The site on this VapC toxin family PIN domain ribonuclease posed a mixed chemical problem: a binder had to cover hydrophobic side chains on helices while accommodating the acidic and basic residues among them. The binder was a 122-residue nanobody (VHH). Every structure and binding outcome described here was computed, not measured.

Target sequence: MRFVLDSYAMISFLQREKGFETVKKAMEKSIQKGQKTLMTTVNWGEVYYIIKREEGARVADAMVEIMDTLPVELLPAGREITRQAAALKSEKKMSYADCFAAAAAIMHKAVLITGDKEFKEVEKEIEIEWI

Starting nanobody: QVQLVESGGGLVQAGGSLRLSCAASGLTLFINAMGWFRQAPGKEREFVAAIYINGSTFYADSVKGRFTISRDNSKNTQYLQMNSLKPEDTAVYYCAASEGIRYYRVSDYDYWGQGTQVTVSS

Folding the sequences together gives this model.
Amino acid sequence: MRFVLDSYAMISFLQREKGFETVKKAMEKSIQKGQKTLMTTVNWGEVYYIIKREEGARVADAMVEIMDTLPVELLPAGREITRQAAALKSEKKMSYADCFAAAAAIMHKAVLITGDKEFKEVEKEIEIEWI
Amino acid sequence: QVQLVESGGGLVQAGGSLRLSCAASGLTLFINAMGWFRQAPGKEREFVAAIYINGSTFYADSVKGRFTISRDNSKNTQYLQMNSLKPEDTAVYYCAASEGIRYYRVSDYDYWGQGTQVTVSS
């Protein structure tokens, strides 16, 4: 079973918020299977600007290097994932960035880890591990 | 098991220097930062300095320009060079390690050493 992390999940891990242990265990399970958790570059960008806003540029730049050491595979915003996200955006009351995380979960048959309630819009389409 | 062991504390006259060491073992791949905190008698444990795995360093205002944190990855050891010591630097100094991104609160750190006493006499 593969996992997708949205920005909510990654922030919860990085800032030691509610859900920290759930995200950490998902990364550990992925390592045990010789895999990595998934995250889109769109959601990665959300993490970057949130951390930069809240903790400043020096912490955000350290975060870039920290995330490169984590068992997280970044999925680029190519046309296929973008088309899937856009189709979701046309039908669901979700931010475009959330649609990318949902699209990644669909395309990779992965469990989405999030605490963002907007993802209730796609509970029938994807499996969600709520934090 | 993550274990942190401080050394290098002692008695020093004001204006002097000390170098604290923190030997780490059992570090996880999730450790993002190492830090130093201190606690004077009757006071709360307070942030002194932190170093991220990328080498970026952060300091409390009270120690900027006098203290330097560094890390020797080949020895799994971090150091706190303390120069121009003042009596108000007297405290138990604690090494700490964090799996998160924030560095300035006690609650940001997951693992702690036992502490080493630094006493600065006038």

Numbering is sequential along each chain and follows no antibody scheme. Each step mutated the working design, the best obtained up to that point, and was compared with it.

## Step 1: L29→I

L29→I in CDR1 gave a predicted better binder than the starting design. Leucine had only grazed target I31, T69 and P71, whereas isoleucine settled against P71. Branching nearer the backbone may have suited this largely nonpolar patch. The mutation was carried forward.

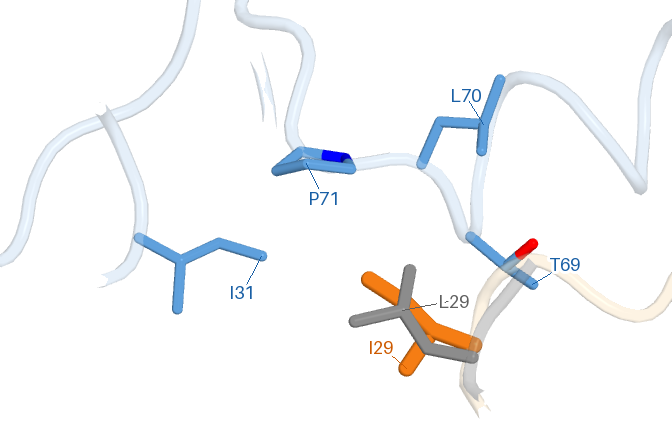
L29→I beside target I31, T69, L70 and P71, with the old side chain gray, the new one orange and target residues blue. The close-ups each come from a single predicted structure, whose polar contacts are dashed; the text follows the consensus of the predictions, so the two can differ.

## Step 2: Y52→L

Introduced into the working design, Y52→L severely impaired predicted binding. The CDR2 tyrosine had rested on target V59 and A62. Leucine reached only A62, and binder Y103 also lost V59, suggesting that the larger aromatic side chain supported packing along this helix. Y52 was retained.

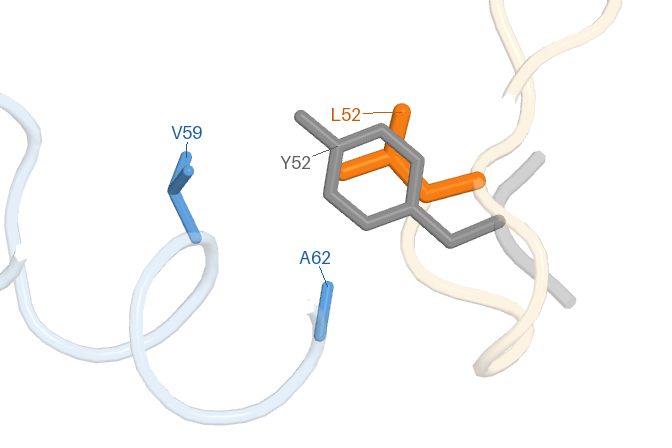
Y52→L with target V59 and A62.

## Step 3: G100→E

With G100→E, the nanobody became a much weaker predicted binder. The CDR3 glycine had lightly brushed target L14 and R16, and the variant could not be placed reliably on the target. A side chain may have crowded the loop or disfavored its backbone shape. Glycine stayed.

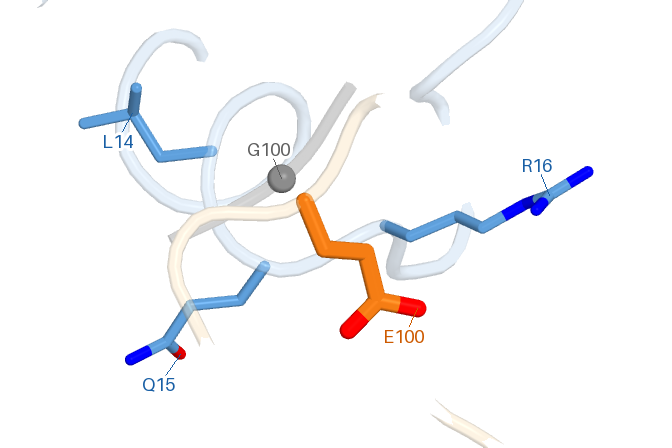
G100→E near target L14, Q15 and R16.

## Step 4: F58→Q and I101→M

In the F58→Q, I101→M mutant, predicted binding was greatly diminished. F58 in CDR2 had lain against target R58 and V59. I101 in CDR3 had formed a backbone-to-backbone hydrogen bond with target L14 and contacted L14, Q15, I51, V59 and M63. No dependable complex emerged. Added polarity at 58 or flexibility at 101 could have been responsible, and both mutations were dropped.

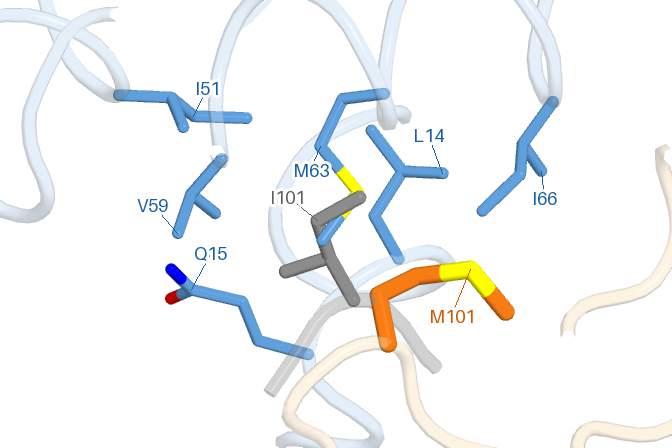
I101→M among target L14, Q15, I51, V59, M63 and I66.

## Step 5: F30→W

F30→W sharply weakened predicted binding. The CDR1 phenylalanine had nestled among target F13, K24, M27, E28 and L70, but with tryptophan the binding geometry became uncertain. The indole was plausibly too bulky for this space. F30 was kept.

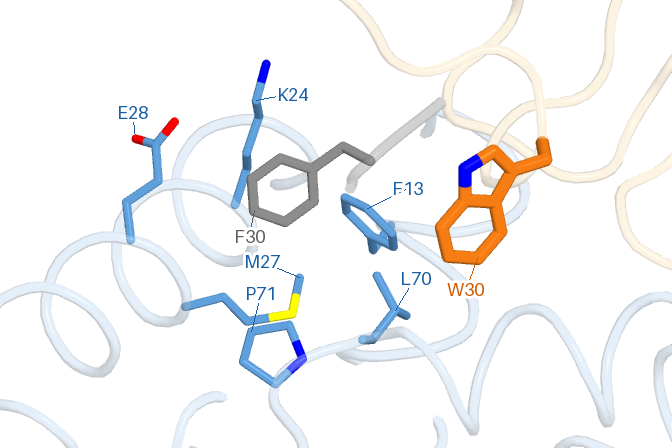
F30→W overlaid on the earlier design's pose, with target F13, K24, M27, E28, L70 and P71.

## Step 6: D108→N

D108→N in CDR3 was predicted to bind better than the working design. Aspartate had skimmed target R16, and asparagine made similarly faint contact with L14 and R16. Packing against target E55 passed from binder R102 to Y104, and binder D110 stopped packing against target R16. These shifts did not clearly explain why removing an acid beside an arginine helped. N108 was adopted.

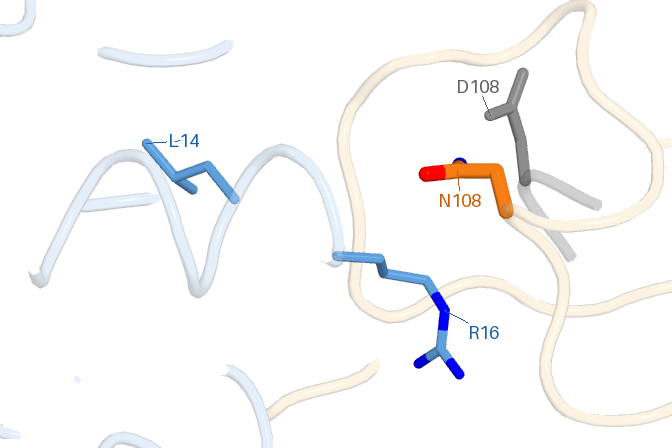
D108→N beside target L14 and R16.

## Step 7: F30→D

Placed in the working design, F30→D badly impaired predicted binding. The phenyl ring had contacted target F13, K24, M27, E28 and L70, and the variant gave no trustworthy arrangement. A short carboxylate would probably leave nonpolar surface uncovered and be costly to bury near E28. The mutation was discarded.

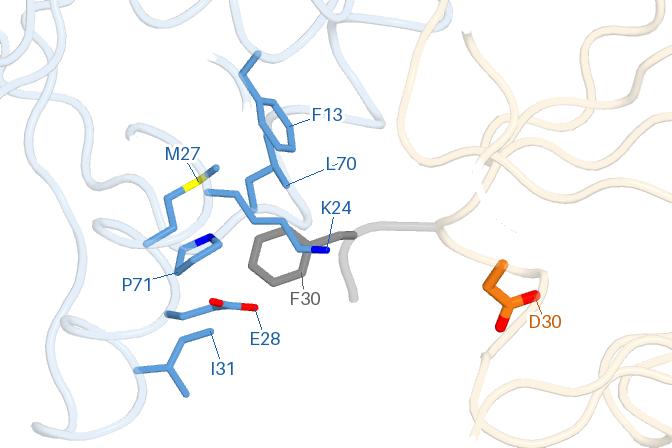
F30→D overlaid on the earlier design's pose, with target F13, K24, M27, E28, I31, L70 and P71.

## Step 8: Y52→I and T57→E

With Y52→I and T57→E, the nanobody ended up a far weaker predicted binder. In CDR2, Y52 had covered target A62 and I66, while T57 had made a backbone hydrogen bond to target R58. The variant's placement was unresolved. Loss of the ring would fit step 2, but the glutamate's effect could not be separated. Neither mutation was kept.

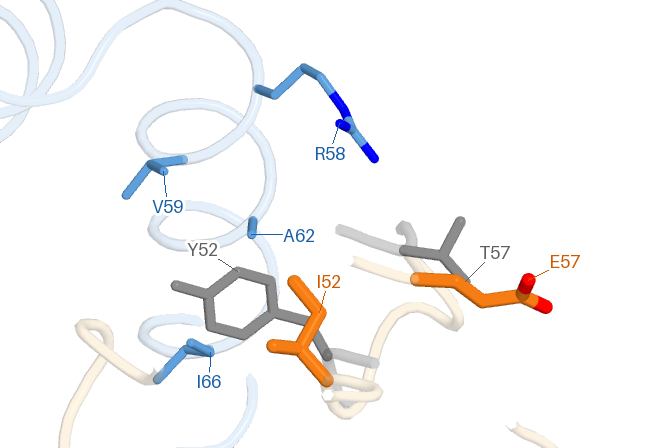
Y52→I and T57→E with target R58, V59, A62 and I66.

## Step 9: N54→S

N54→S left predicted binding roughly preserved. Both residues met target A62 and E65, although binder I101 lost its contact with target Q15 in the variant. Either small polar side chain appeared adequate at this CDR2 position. The working design retained N54.

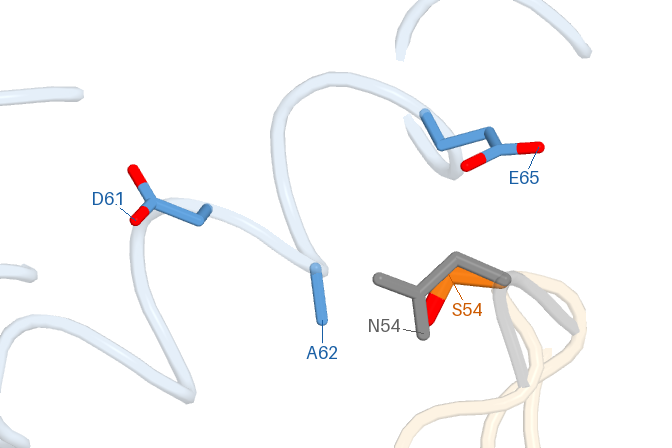
N54→S near target D61, A62 and E65.

## Step 10: F58→N

F58→N greatly weakened predicted binding. Phenylalanine had leaned on target R58 and V59, and the variant could not be positioned with confidence. A small amide presumably could not replace a broad ring against valine and the long arginine side chain, a reading consistent with step 4. F58 stayed.

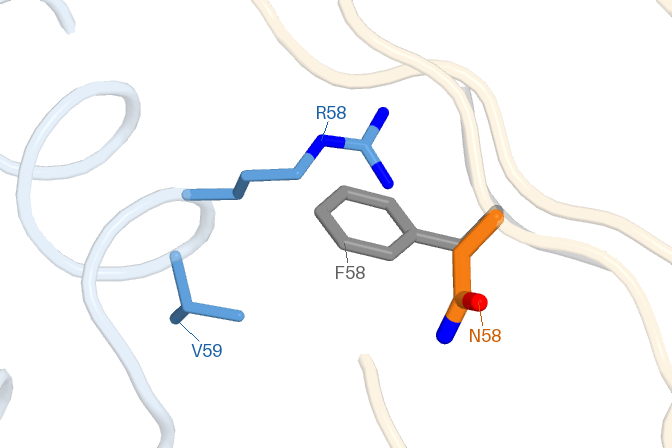
F58→N overlaid on the earlier design's pose, with target R58 and V59.

## Step 11: Y104→F

Y104→F in CDR3 gave a predicted poorer binder than the working design. Tyrosine had both pressed against target E55 and hydrogen-bonded to it, whereas phenylalanine hardly reached it. Since only the hydroxyl was removed, that bond probably held the ring beside the acid. Y104 was retained.

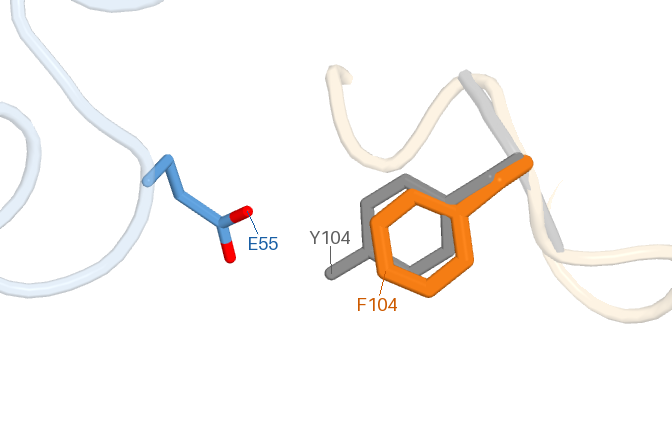
Y104→F beside target E55.

## Step 12: G100→Y

Introduced into the working design, G100→Y severely impaired predicted binding. Glycine had sat at the fringe of target L14 and R16, and tyrosine yielded no reliable complex. The similar result with the chemically unlike glutamate suggested a need for glycine's small size or backbone freedom. The mutation was dropped.

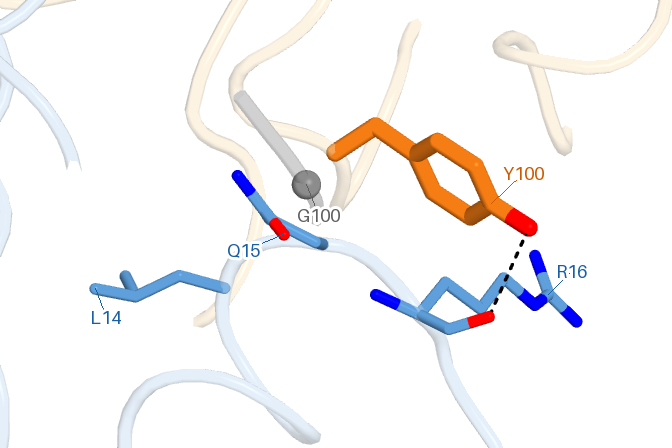
G100→Y near target L14, Q15 and R16.

## Step 13: F58→L and Y103→D

With F58→L and Y103→D, the nanobody was predicted to bind far more weakly. F58 in CDR2 and Y103 in CDR3 had converged on target V59, with F58 also meeting R58. The variant's orientation was uncertain. Removing both rings and adding a charge beside valine may have disrupted the patch, though neither mutation was isolated. Both were rejected.

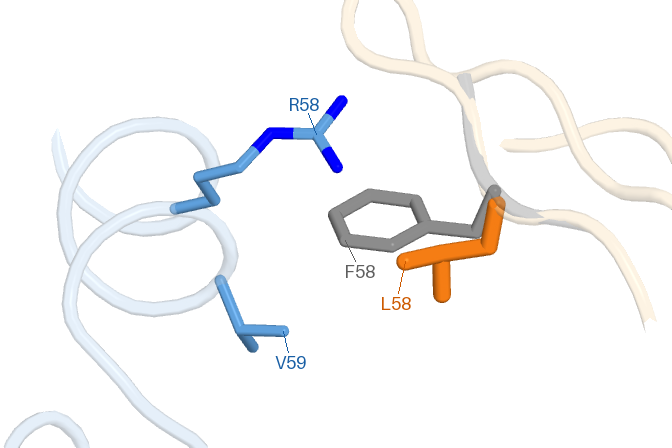
F58→L overlaid on the earlier design's pose, with target R58 and V59.

## Step 14: S56→R

In the S56→R mutant, predicted binding was much diminished. The CDR2 serine had only grazed target R58, while arginine contacted A62 and formed a salt bridge with E65. Binder N54 gained a hydrogen bond to E65 but lost A62. Binder D110 gained packing against target R16, and binder I101 lost target Q15. These exchanges did not explain so large a decline. S56 was kept.

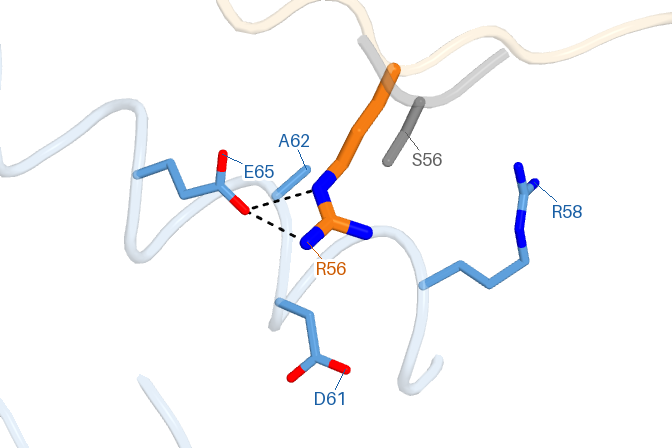
S56→R with target R58, D61, A62 and E65.

## Step 15: I101→V and R102→K

I101→V with R102→K sharply weakened predicted binding. Valine preserved the backbone hydrogen bond and packing with target L14 but lost Q15 and V59. Lysine lay against target Q15 and E55, lacking arginine's hydrogen bond to Q15 and salt bridges with E17 and E55. Binder Y52 gained contact with target V59. Shorter hydrophobic reach, loss of the guanidinium group, or both may have caused the decline. Neither mutation advanced.

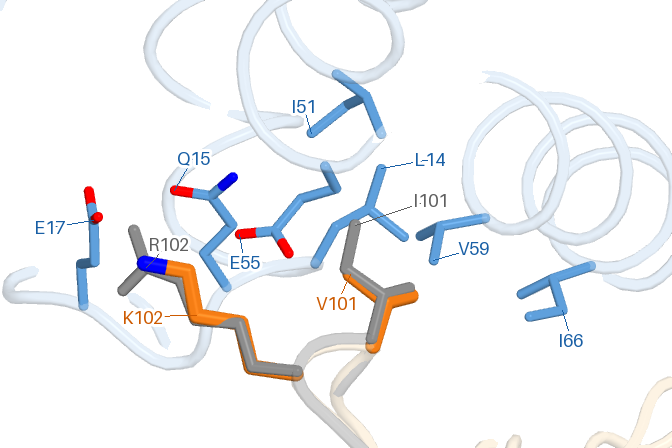
I101→V and R102→K among target L14, Q15, E17, I51, E55, V59 and I66.

## Step 16: D110→S and Y111→F

D110→S with Y111→F, both in CDR3, gave a predicted better binder than the working design. Serine replaced aspartate's salt bridge to target R16 with a hydrogen bond. Y111 had brushed target K24, whereas phenylalanine made no persistent target contact. The contacts offered no clear reason for the gain, and neither mutation could be credited alone. Both were carried forward.

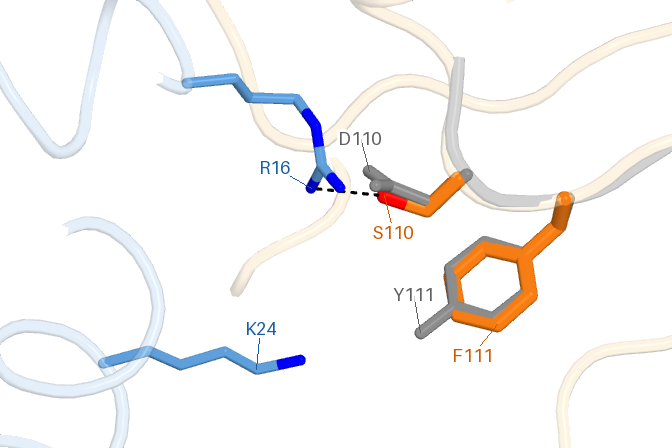
D110→S and Y111→F with target R16 and K24.

## Step 17: F30→K

Placed in the working design, F30→K greatly impaired predicted binding. Lysine gave up the ring's contacts with target F13, K24, M27, E28 and L70 and merely skimmed T69. Binder I29 moved from target P71 to M27 and E28, and binder T28 also met target E28. Binder E99 lost its salt bridge to target R16, and binder I101 lost target M63. CDR1 apparently rearranged to avoid burying the charge. F30 remained.

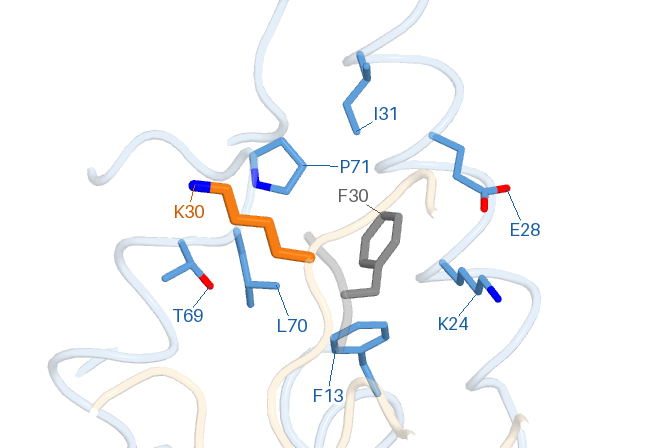
F30→K with target F13, K24, E28, I31, T69, L70 and P71.

## Step 18: N108→H

With N108→H, the nanobody was predicted to bind about as well as the working design. Asparagine had scarcely met target L14 and R16, while histidine rested against Q15 and R16 and hydrogen-bonded to the Q15 backbone. Binder I101 gained target I51. Binder R102 traded its hydrogen bond to target Q15 and salt bridge to E17 for a salt bridge to E54 and packing against E55. Gains and losses may have cancelled, and N108 was retained.

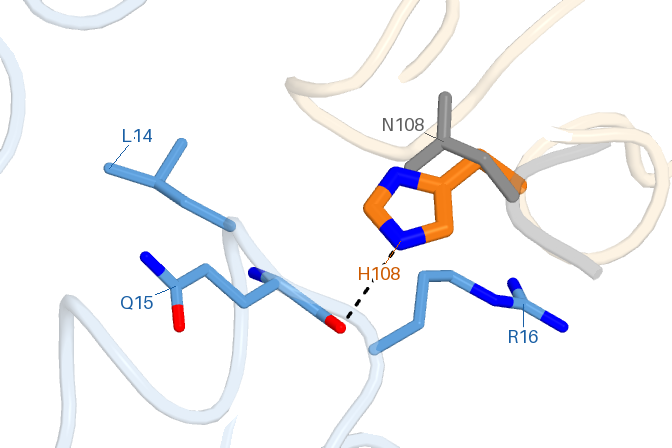
N108→H beside target L14, Q15 and R16.

## The final design

The best design overall came from step 16 and carried L29→I, D108→N, D110→S and Y111→F. It was predicted to bind far better than the starting nanobody, and its interface was modelled with confidence.

Final sequence: QVQLVESGGGLVQAGGSLRLSCAASGLTIFINAMGWFRQAPGKEREFVAAIYINGSTFYADSVKGRFTISRDNSKNTQYLQMNSLKPEDTAVYYCAASEGIRYYRVSNYSFWGQGTQVTVSS

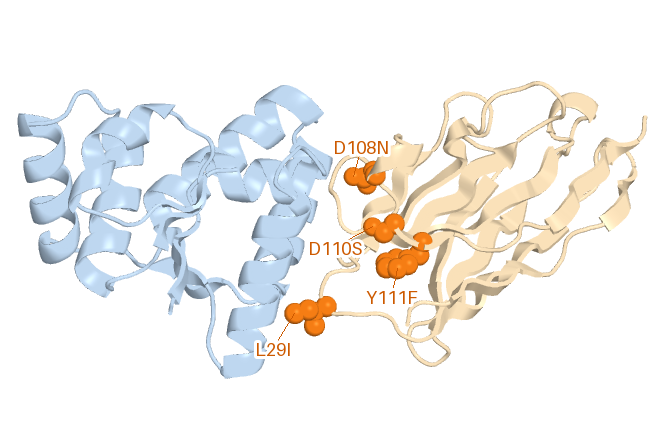
The final complex, with the target pale blue, the binder pale orange and side chains that differ from the start as orange spheres.

## What the target favored

The predictions favored a binder built around closely fitted nonpolar contacts. Binder position 30 called for phenylalanine against target F13, M27 and L70, with isoleucine preferred over leucine at 29, beside target P71. Aromatic binder residues Y52 and F58 suited the target helix spanning R58 to I66. Binder Y103 and I101 also covered this helix, although they were mutated only in pairs.

Among polar contacts, the predictions favored tyrosine at binder 104, hydrogen-bonded to target E55. Binder R102 bridged target E17 and E55, and binder E99 bridged target R16 and K24, but neither was tested alone. Asparagine or serine served at binder 54, asparagine or histidine was preferred to aspartate at 108, and S110 with F111 was favored as a pair.

The predictions argued against charge or extra bulk at binder 30, leucine at 52, a small amide at 58, arginine at 56 and large side chains in place of G100. They also gave no support to choosing a mutation simply because it added a salt bridge.